# A nanobody against a Streptomyces SDR family oxidoreductase

An arginine on a β-strand marks this site on the target, an SDR family oxidoreductase from Streptomyces. Beside it lie an aspartate-bearing loop and an alanine-rich helix.

Target sequence: MTAPPLSGLRAVVTGGASGIGLAVARMLDAHGVAVAVLDRNADAVPGTLTALRADVGDDASVREAVGAAAATLGGIDILVNNAGIGAAGTVEDNPDDQWHDVLDVNVLGVVRTTRAALPPL

Starting nanobody: DVQLVESGGGLVQPGGSLRLSCAYSGSIPSIRFMDWYRQAPGKERELVAGIYVRSSNKADSTNYADSVKGRFTISRDSAKNTVYLQMNSLKPEDTAVYYCNAQLYRDGKQVSYWGQGTQVTVSS

Here is the predicted structure of the unmutated complex.
Amino acid sequence: MTAPPLSGLRAVVTGGASGIGLAVARMLDAHGVAVAVLDRNADAVPGTLTALRADVGDDASVREAVGAAAATLGGIDILVNNAGIGAAGTVEDNPDDQWHDVLDVNVLGVVRTTRAALPPL
Amino acid sequence: DVQLVESGGGLVQPGGSLRLSCAYSGSIPSIRFMDWYRQAPGKERELVAGIYVRSSNKADSTNYADSVKGRFTISRDSAKNTVYLQMNSLKPEDTAVYYCNAQLYRDGKQVSYWGQGTQVTVSS
């Protein structure tokens, strides 16, 4: 089975304003995918991509941003869960709430985004 | 229908500190993102720091550009309808016009409101 053309598909990329997420978003765009980027730094996204401010650490933020992305794109075919944070520093210096924030963003953020994206398919 | 007024800019030597204020008013029942942006001469506007007002029982969420992490702190005083940017250890590279921005979702659309900007100059 050959891969179908991607043109006309609609994608949401979390953490898409920089790094790997931006590279993914640009690659999808180059293949004719309509892309919406969700990021806390959404203004850094190239002007040809839809960019929406979102905090994957908060369910209300994710629902609003994914809803706006779905409305803008006319639906969602692809979800790329790329948003994540790290904890810089040492084990003895980083407080537990910093580690909880890492897990909240990196693990629960995927859950929140996936949950919000399932209805628009 | 949202108004933003920045203040606190000025001239400061390298290593110095400034605190910017953004007073907001108007019909803002659903504002969730308040941000500081900056634009240096000849460069595009960039996000410096943002604050998201999370759901009840959660602390506000903050984020920072890599270039300012550890030096700048964004904070909010809801009683005064004001967002602050505390800028420490200032460098010449921080010279720019700083803008306050508020973002909210209305009718499935992201809407932005901008202040007039305040000049920060870091001069050796």

All structures and outcomes here were computed, with each change judged from a predicted interface rather than measured. Numbering is sequential along each chain, not by an antibody scheme. Residues belong to the nanobody unless identified as the target's, and each design was compared with the working design, the best up to that point.

## The helix and the acidic loop

The first design carried Y105L in CDR3, where the tyrosine had hydrogen-bonded to the backbone of target R53 and rested against target E64, A65 and A68. The predicted call was reduced binding. No reliable pose emerged, perhaps because leucine has neither the ring nor the hydroxyl that linked strand and helix.

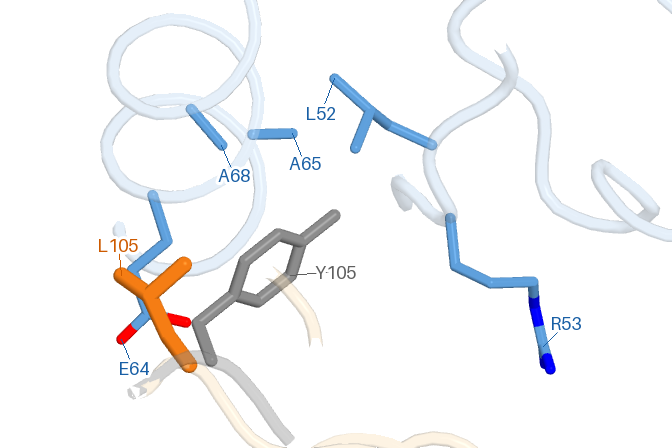
Y105L near target R53, E64 and A68, with the old side chain gray, the new one orange and target residues blue. Dashes in these pictures mark polar contacts in a single prediction; some don't hold up in repeat predictions, and the text doesn't count them.

Next came F33Y, Y52M and S55N. F33 in CDR1 had lain against target R53 and A54. In CDR2, Y52 had touched target D55, D58 and S61, and both Y52 and S55 had hydrogen-bonded to that D58. Grafting the three onto the working design loosened its predicted grip. The pose was uncertain, and no single replacement could be blamed.

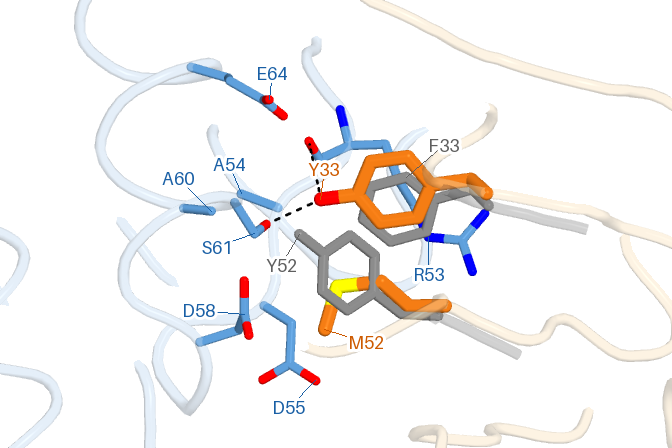
Y52M and F33Y near target R53, D55, D58 and S61.

R54I replaced a CDR2 arginine that had formed a salt bridge with target D55 and leaned on target D58. In its presence, modelled binding appeared diminished. The model found no dependable placement, plausibly because isoleucine offers these carboxylates no countercharge.

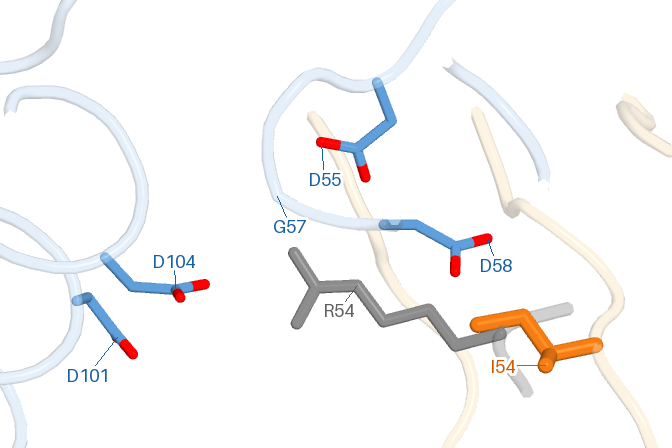
R54I near target D55 and D58.

S55I altered the serine that had held target D58 through both backbone and side-chain hydrogen bonds. Predicted affinity fell. With no clear pose, the likely explanation was that a branched hydrocarbon crowded the aspartate and could not replace the hydroxyl.

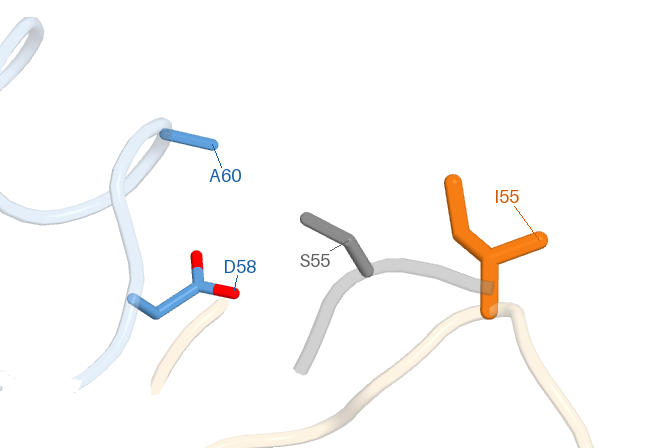
S55I, laid onto the earlier design's pose, near target D58 and A60.

G108A added a methyl group in CDR3, where glycine had only grazed target A68. This variant was predicted to bind far more avidly and became the working design. A108 lightly brushed target G67, A68 and A71. Nearby, Q103 gained a hydrogen bond to target R53, Y105 reached target L52, and Q110 bonded to the backbone of target A51. Alanine's own contacts were so light that it may have acted mainly by steadying the loop.

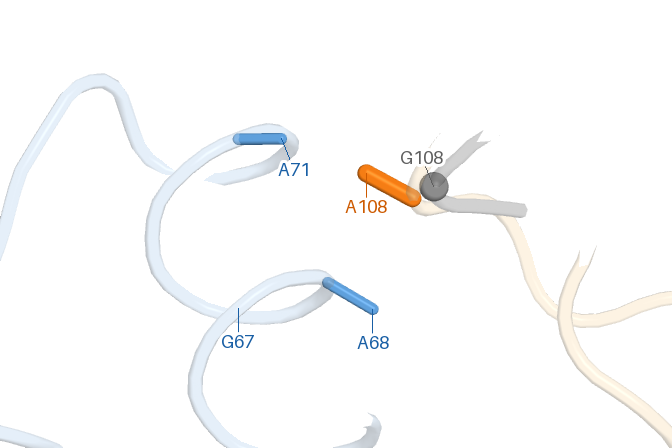
G108A near target G67, A68 and A71.

## Around the strand arginine and its neighbours

Y52R exchanged the tyrosine that had hydrogen-bonded to target D58 and lain against target D58 and S61. The prediction was sharply reduced binding. No credible pose remained. Despite the nearby acids, a long cation may have fitted poorly in a space also bordered by target R40.

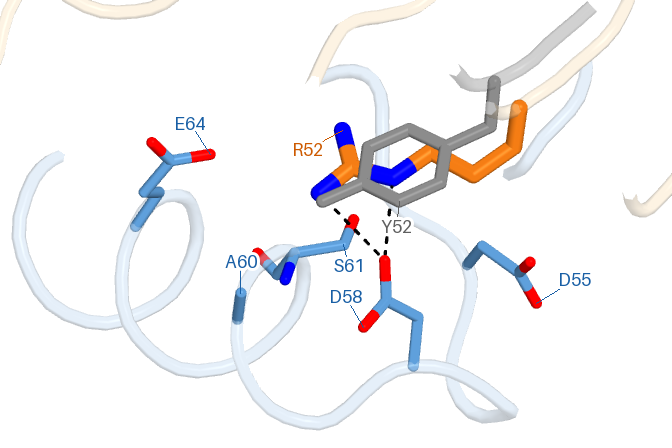
Y52R near target D55, D58 and S61.

R32K shortened the CDR1 residue that had paired with target E64. It loosened the working design's modelled grip. Lysine kept no stable target contact, and the contacts that Q103, Y105 and Q110 had gained with G108A disappeared. Arginine's reach and broad guanidinium group therefore seemed to matter beyond charge alone.

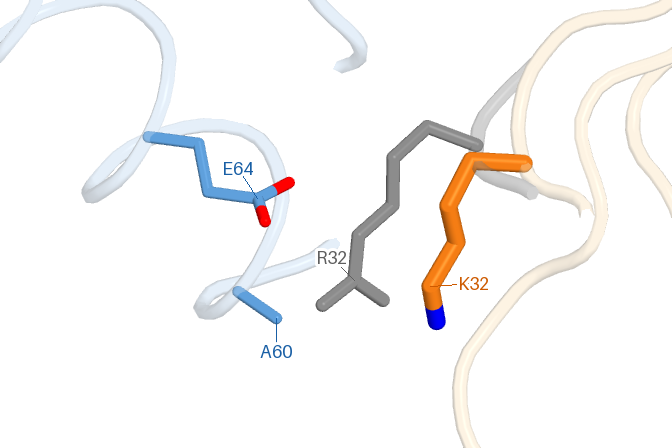
R32K near target A60 and E64.

F33Y, now alone, added a hydroxyl to the ring that had rested on target R53 and A54. Predicted binding appeared diminished. Y33 stayed against target R53 and hydrogen-bonded to its backbone and to target S61, but contact with target A54 was lost, as was Y105's with target L52. Accommodating the hydroxyl may have cost more in packing than the new bonds returned.

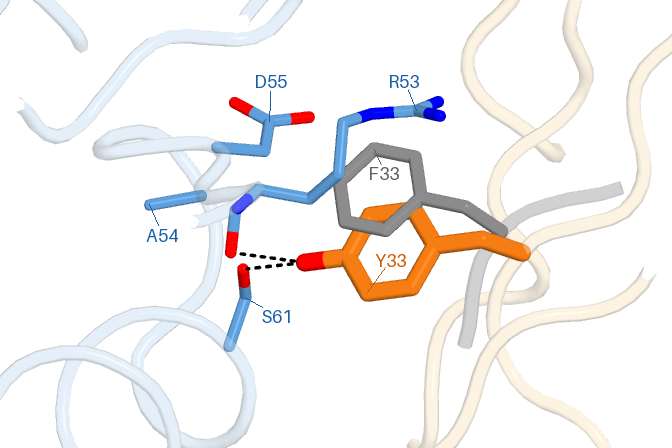
F33Y near target R53, A54 and S61.

One design combined R32K, A108G and Q110L. R32 had paired with target E64, A108 had skimmed the helix, and Q110 had touched target L52 while bonding to the backbone of target A51 and R53. Computed affinity fell steeply. No trustworthy pose was found. Lysine at 32 and glycine at 108 had each fared worse separately, so leucine's share was unknown.

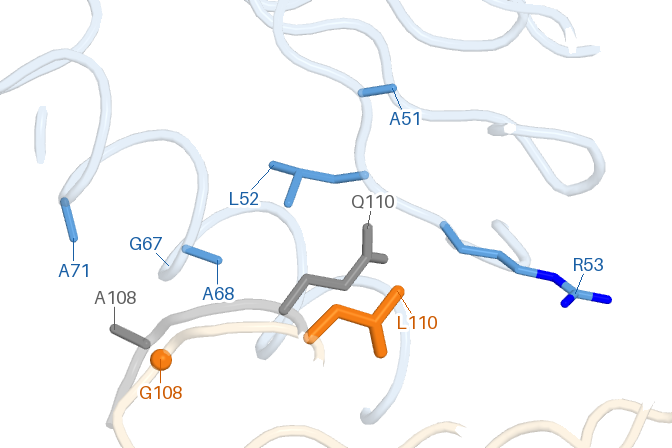
Q110L and A108G near target A51, L52, R53 and A68.

Y52W enlarged the ring that had sat against target D58 and S61. The variant was expected to bind less avidly than the working design. Tryptophan instead met target R40 and D55, hydrogen-bonding to the latter. Q110 lost its bond to target A51, and D35 came close to the like-charged target D43, suggesting that the bulk had shifted the binder unfavorably.

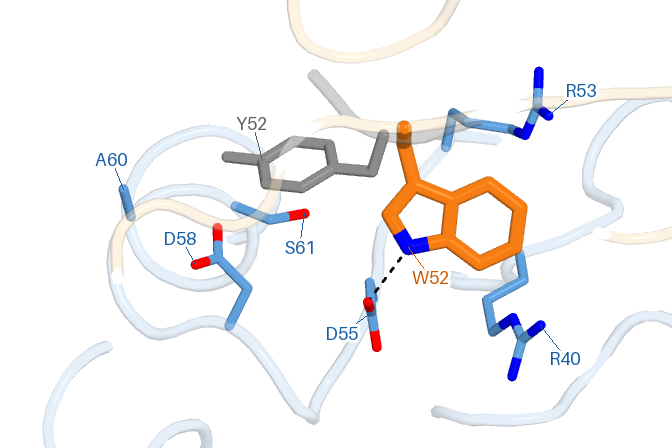
Y52W near target R40, D55 and D58.

## CDR3 along the strand and helix

F33W, K109W and Q110I arrived together. F33 had covered target R53 and A54, K109 had just reached target A68, and Q110 had bonded to the strand's backbone. The predicted call was much weaker binding. The complex had no convincing pose. Added bulk and the missing glutamine amide were both plausible causes, but could not be separated.

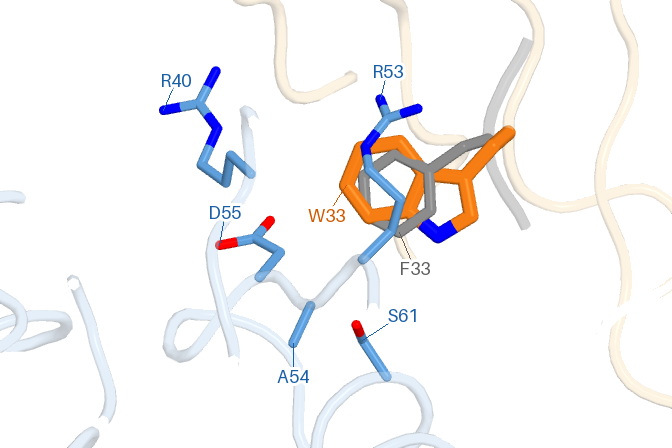
F33W near target R40, R53 and A54.

F33L, Y52H and Y105W changed the aromatics that had contacted, respectively, target R53 and A54, target D58 and S61, and the stretch from target L52 to the helix. Together they greatly loosened the predicted grip. The pose was unresolved, leaving each replacement's contribution open.

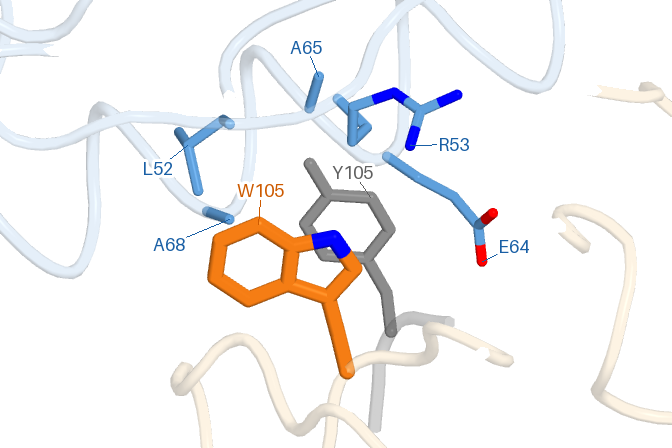
Y105W, laid onto the earlier design's pose, near target L52, R53, E64 and A68.

Y105S removed the ring that had lain across target L52, E64, A65 and A68 and bonded to the backbone of target R53. Modelled binding appeared greatly diminished. No settled pose emerged. Serine retained a hydroxyl, but presumably could neither reach the strand nor cover the helix.

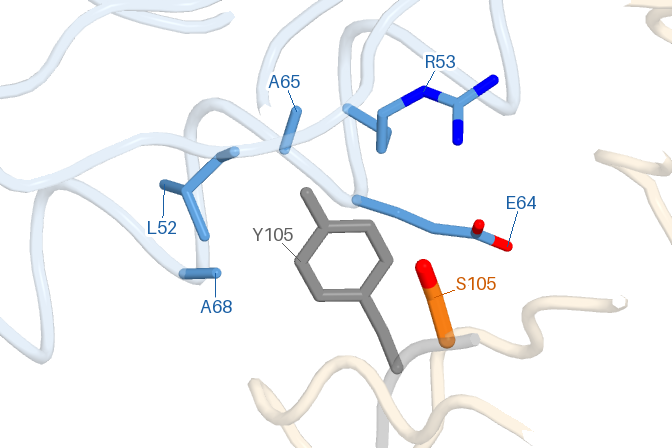
Y105S near target L52, R53, E64, A65 and A68.

## CDR2 and the surrounding contacts

Y52A cut back the side chain that had hydrogen-bonded to target D58 and touched target S61. Predicted affinity rose, and this became the working design, with G108A retained. A52 nestled against target R40 and D55, R32 gained contact with target S61, and F33 reached target D55, although Q110 lost its bond to target A51. Since arginine and tryptophan had both fared worse than tyrosine, a small residue probably let the surrounding side chains settle closer.

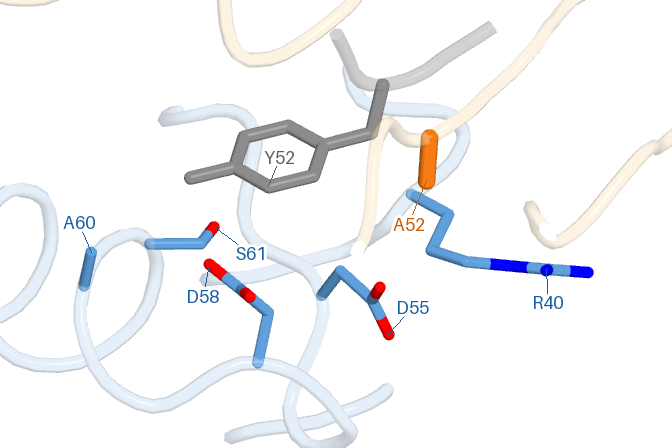
Y52A near target R40, D55, D58 and S61.

Another design joined F33W, D35S and R54E. F33 had touched target R53, A54 and D55, and D35 in CDR1 had paired with target R53. R54 had bridged to target D55 and D101 and touched target G57, while lying near the like-charged target R40. The variant was predicted to bind far less avidly. It yielded no firm pose. Losing salt bridges and placing glutamate among acids were likely costs, though none of these replacements was tested alone.

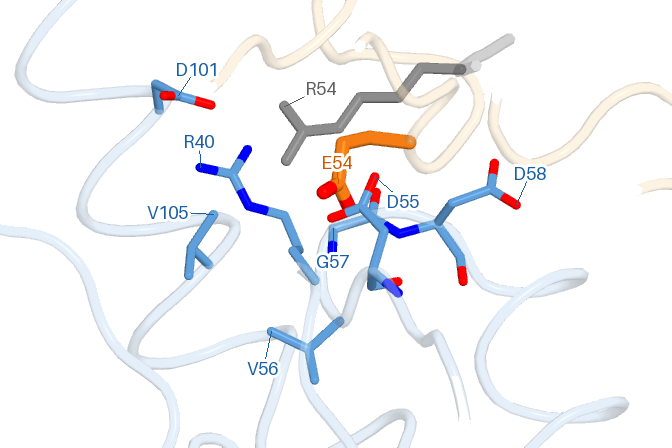
R54E, laid onto the earlier design's pose, near target R40, D55 and D101.

G50M, R54K and Q103E were made together. G50 in CDR2 had had no lasting contact, R54 had paired with target D55 and D101, and Q103 in CDR3 had hydrogen-bonded to target R53. The predicted call was enhanced binding, and all three entered the working design. M50 lay against target R40, K54 kept the bridge to target D55 without approaching that R40, and E103 formed a salt bridge with target R53. F33 gained contact with target R40, L47 with target N41, and Q110 with the backbone of target A51, while K58 lost its bond to target G57. Fuller packing and better charge pairing may both have helped, but no replacement could be credited individually.

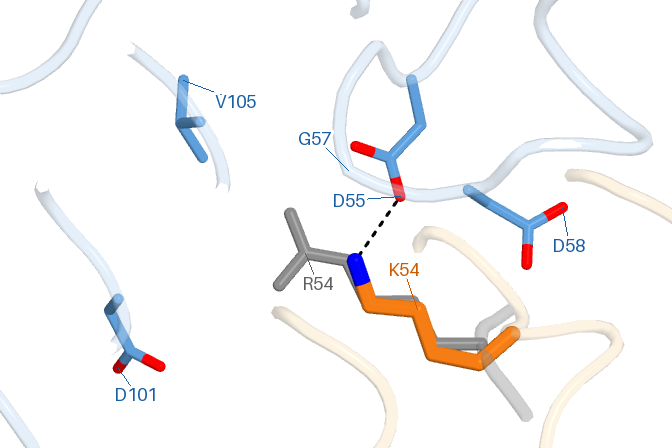
R54K near target D55, G57 and D101.

## The helix face

Y105Q put a flexible amide in place of the tyrosine that had spanned target L52, R53 and the helix. It loosened the working design's predicted grip. Q105 touched only target E64, hydrogen-bonding to its backbone, and Q110 moved against target R53 but lost its bond to target A51. Like leucine and serine, glutamine apparently could not serve strand and helix at once.

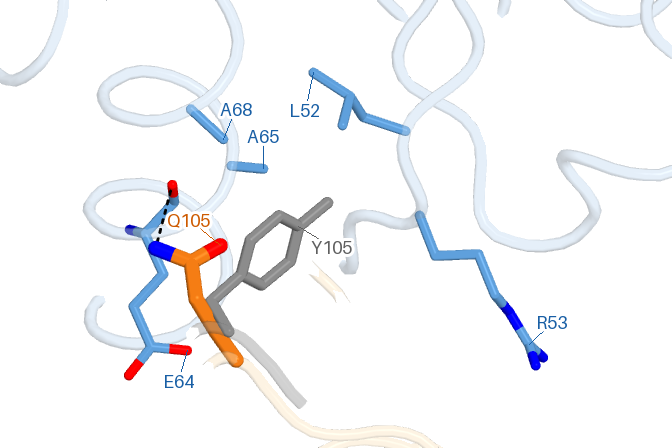
Y105Q near target L52, R53, E64 and A68.

## What the predictions favor

The best design carried G50M, Y52A, R54K, Q103E and G108A. It ranked far above the start, although its predicted interface was only moderately confident.

Final nanobody: DVQLVESGGGLVQPGGSLRLSCAYSGSIPSIRFMDWYRQAPGKERELVAMIAVKSSNKADSTNYADSVKGRFTISRDSAKNTVYLQMNSLKPEDTAVYYCNAELYRDAKQVSYWGQGTQVTVSS

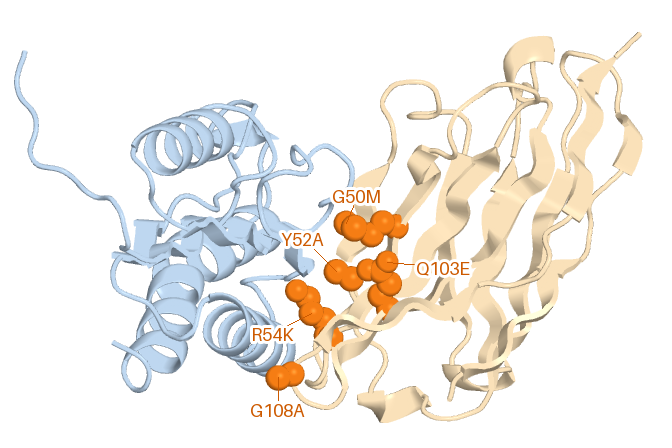
The whole final complex, with the target pale blue, the binder pale orange and side chains that differ from the start as orange spheres.

The predictions favored surrounding target R53, with phenylalanine at 33 against it, acids at 35 and 103 pairing with its charge, and tyrosine at 105 and glutamine at 110 bonding to its backbone. The helix suited that same tyrosine, arginine at 32 opposite target E64, and alanine at 108. The acidic loop suited alanine at 52, a positive residue at 54 for target D55, and serine at 55 for target D58, with methionine at 50 against target R40. Support for the choices at 35, 50, 103 and 110, and for lysine over arginine at 54, came only from contacts and combined replacements.

The predictions argued against bulk at 52, hydrophobic replacements at 54 or 55, lysine at 32, an added hydroxyl at 33, and giving up the tyrosine at 105.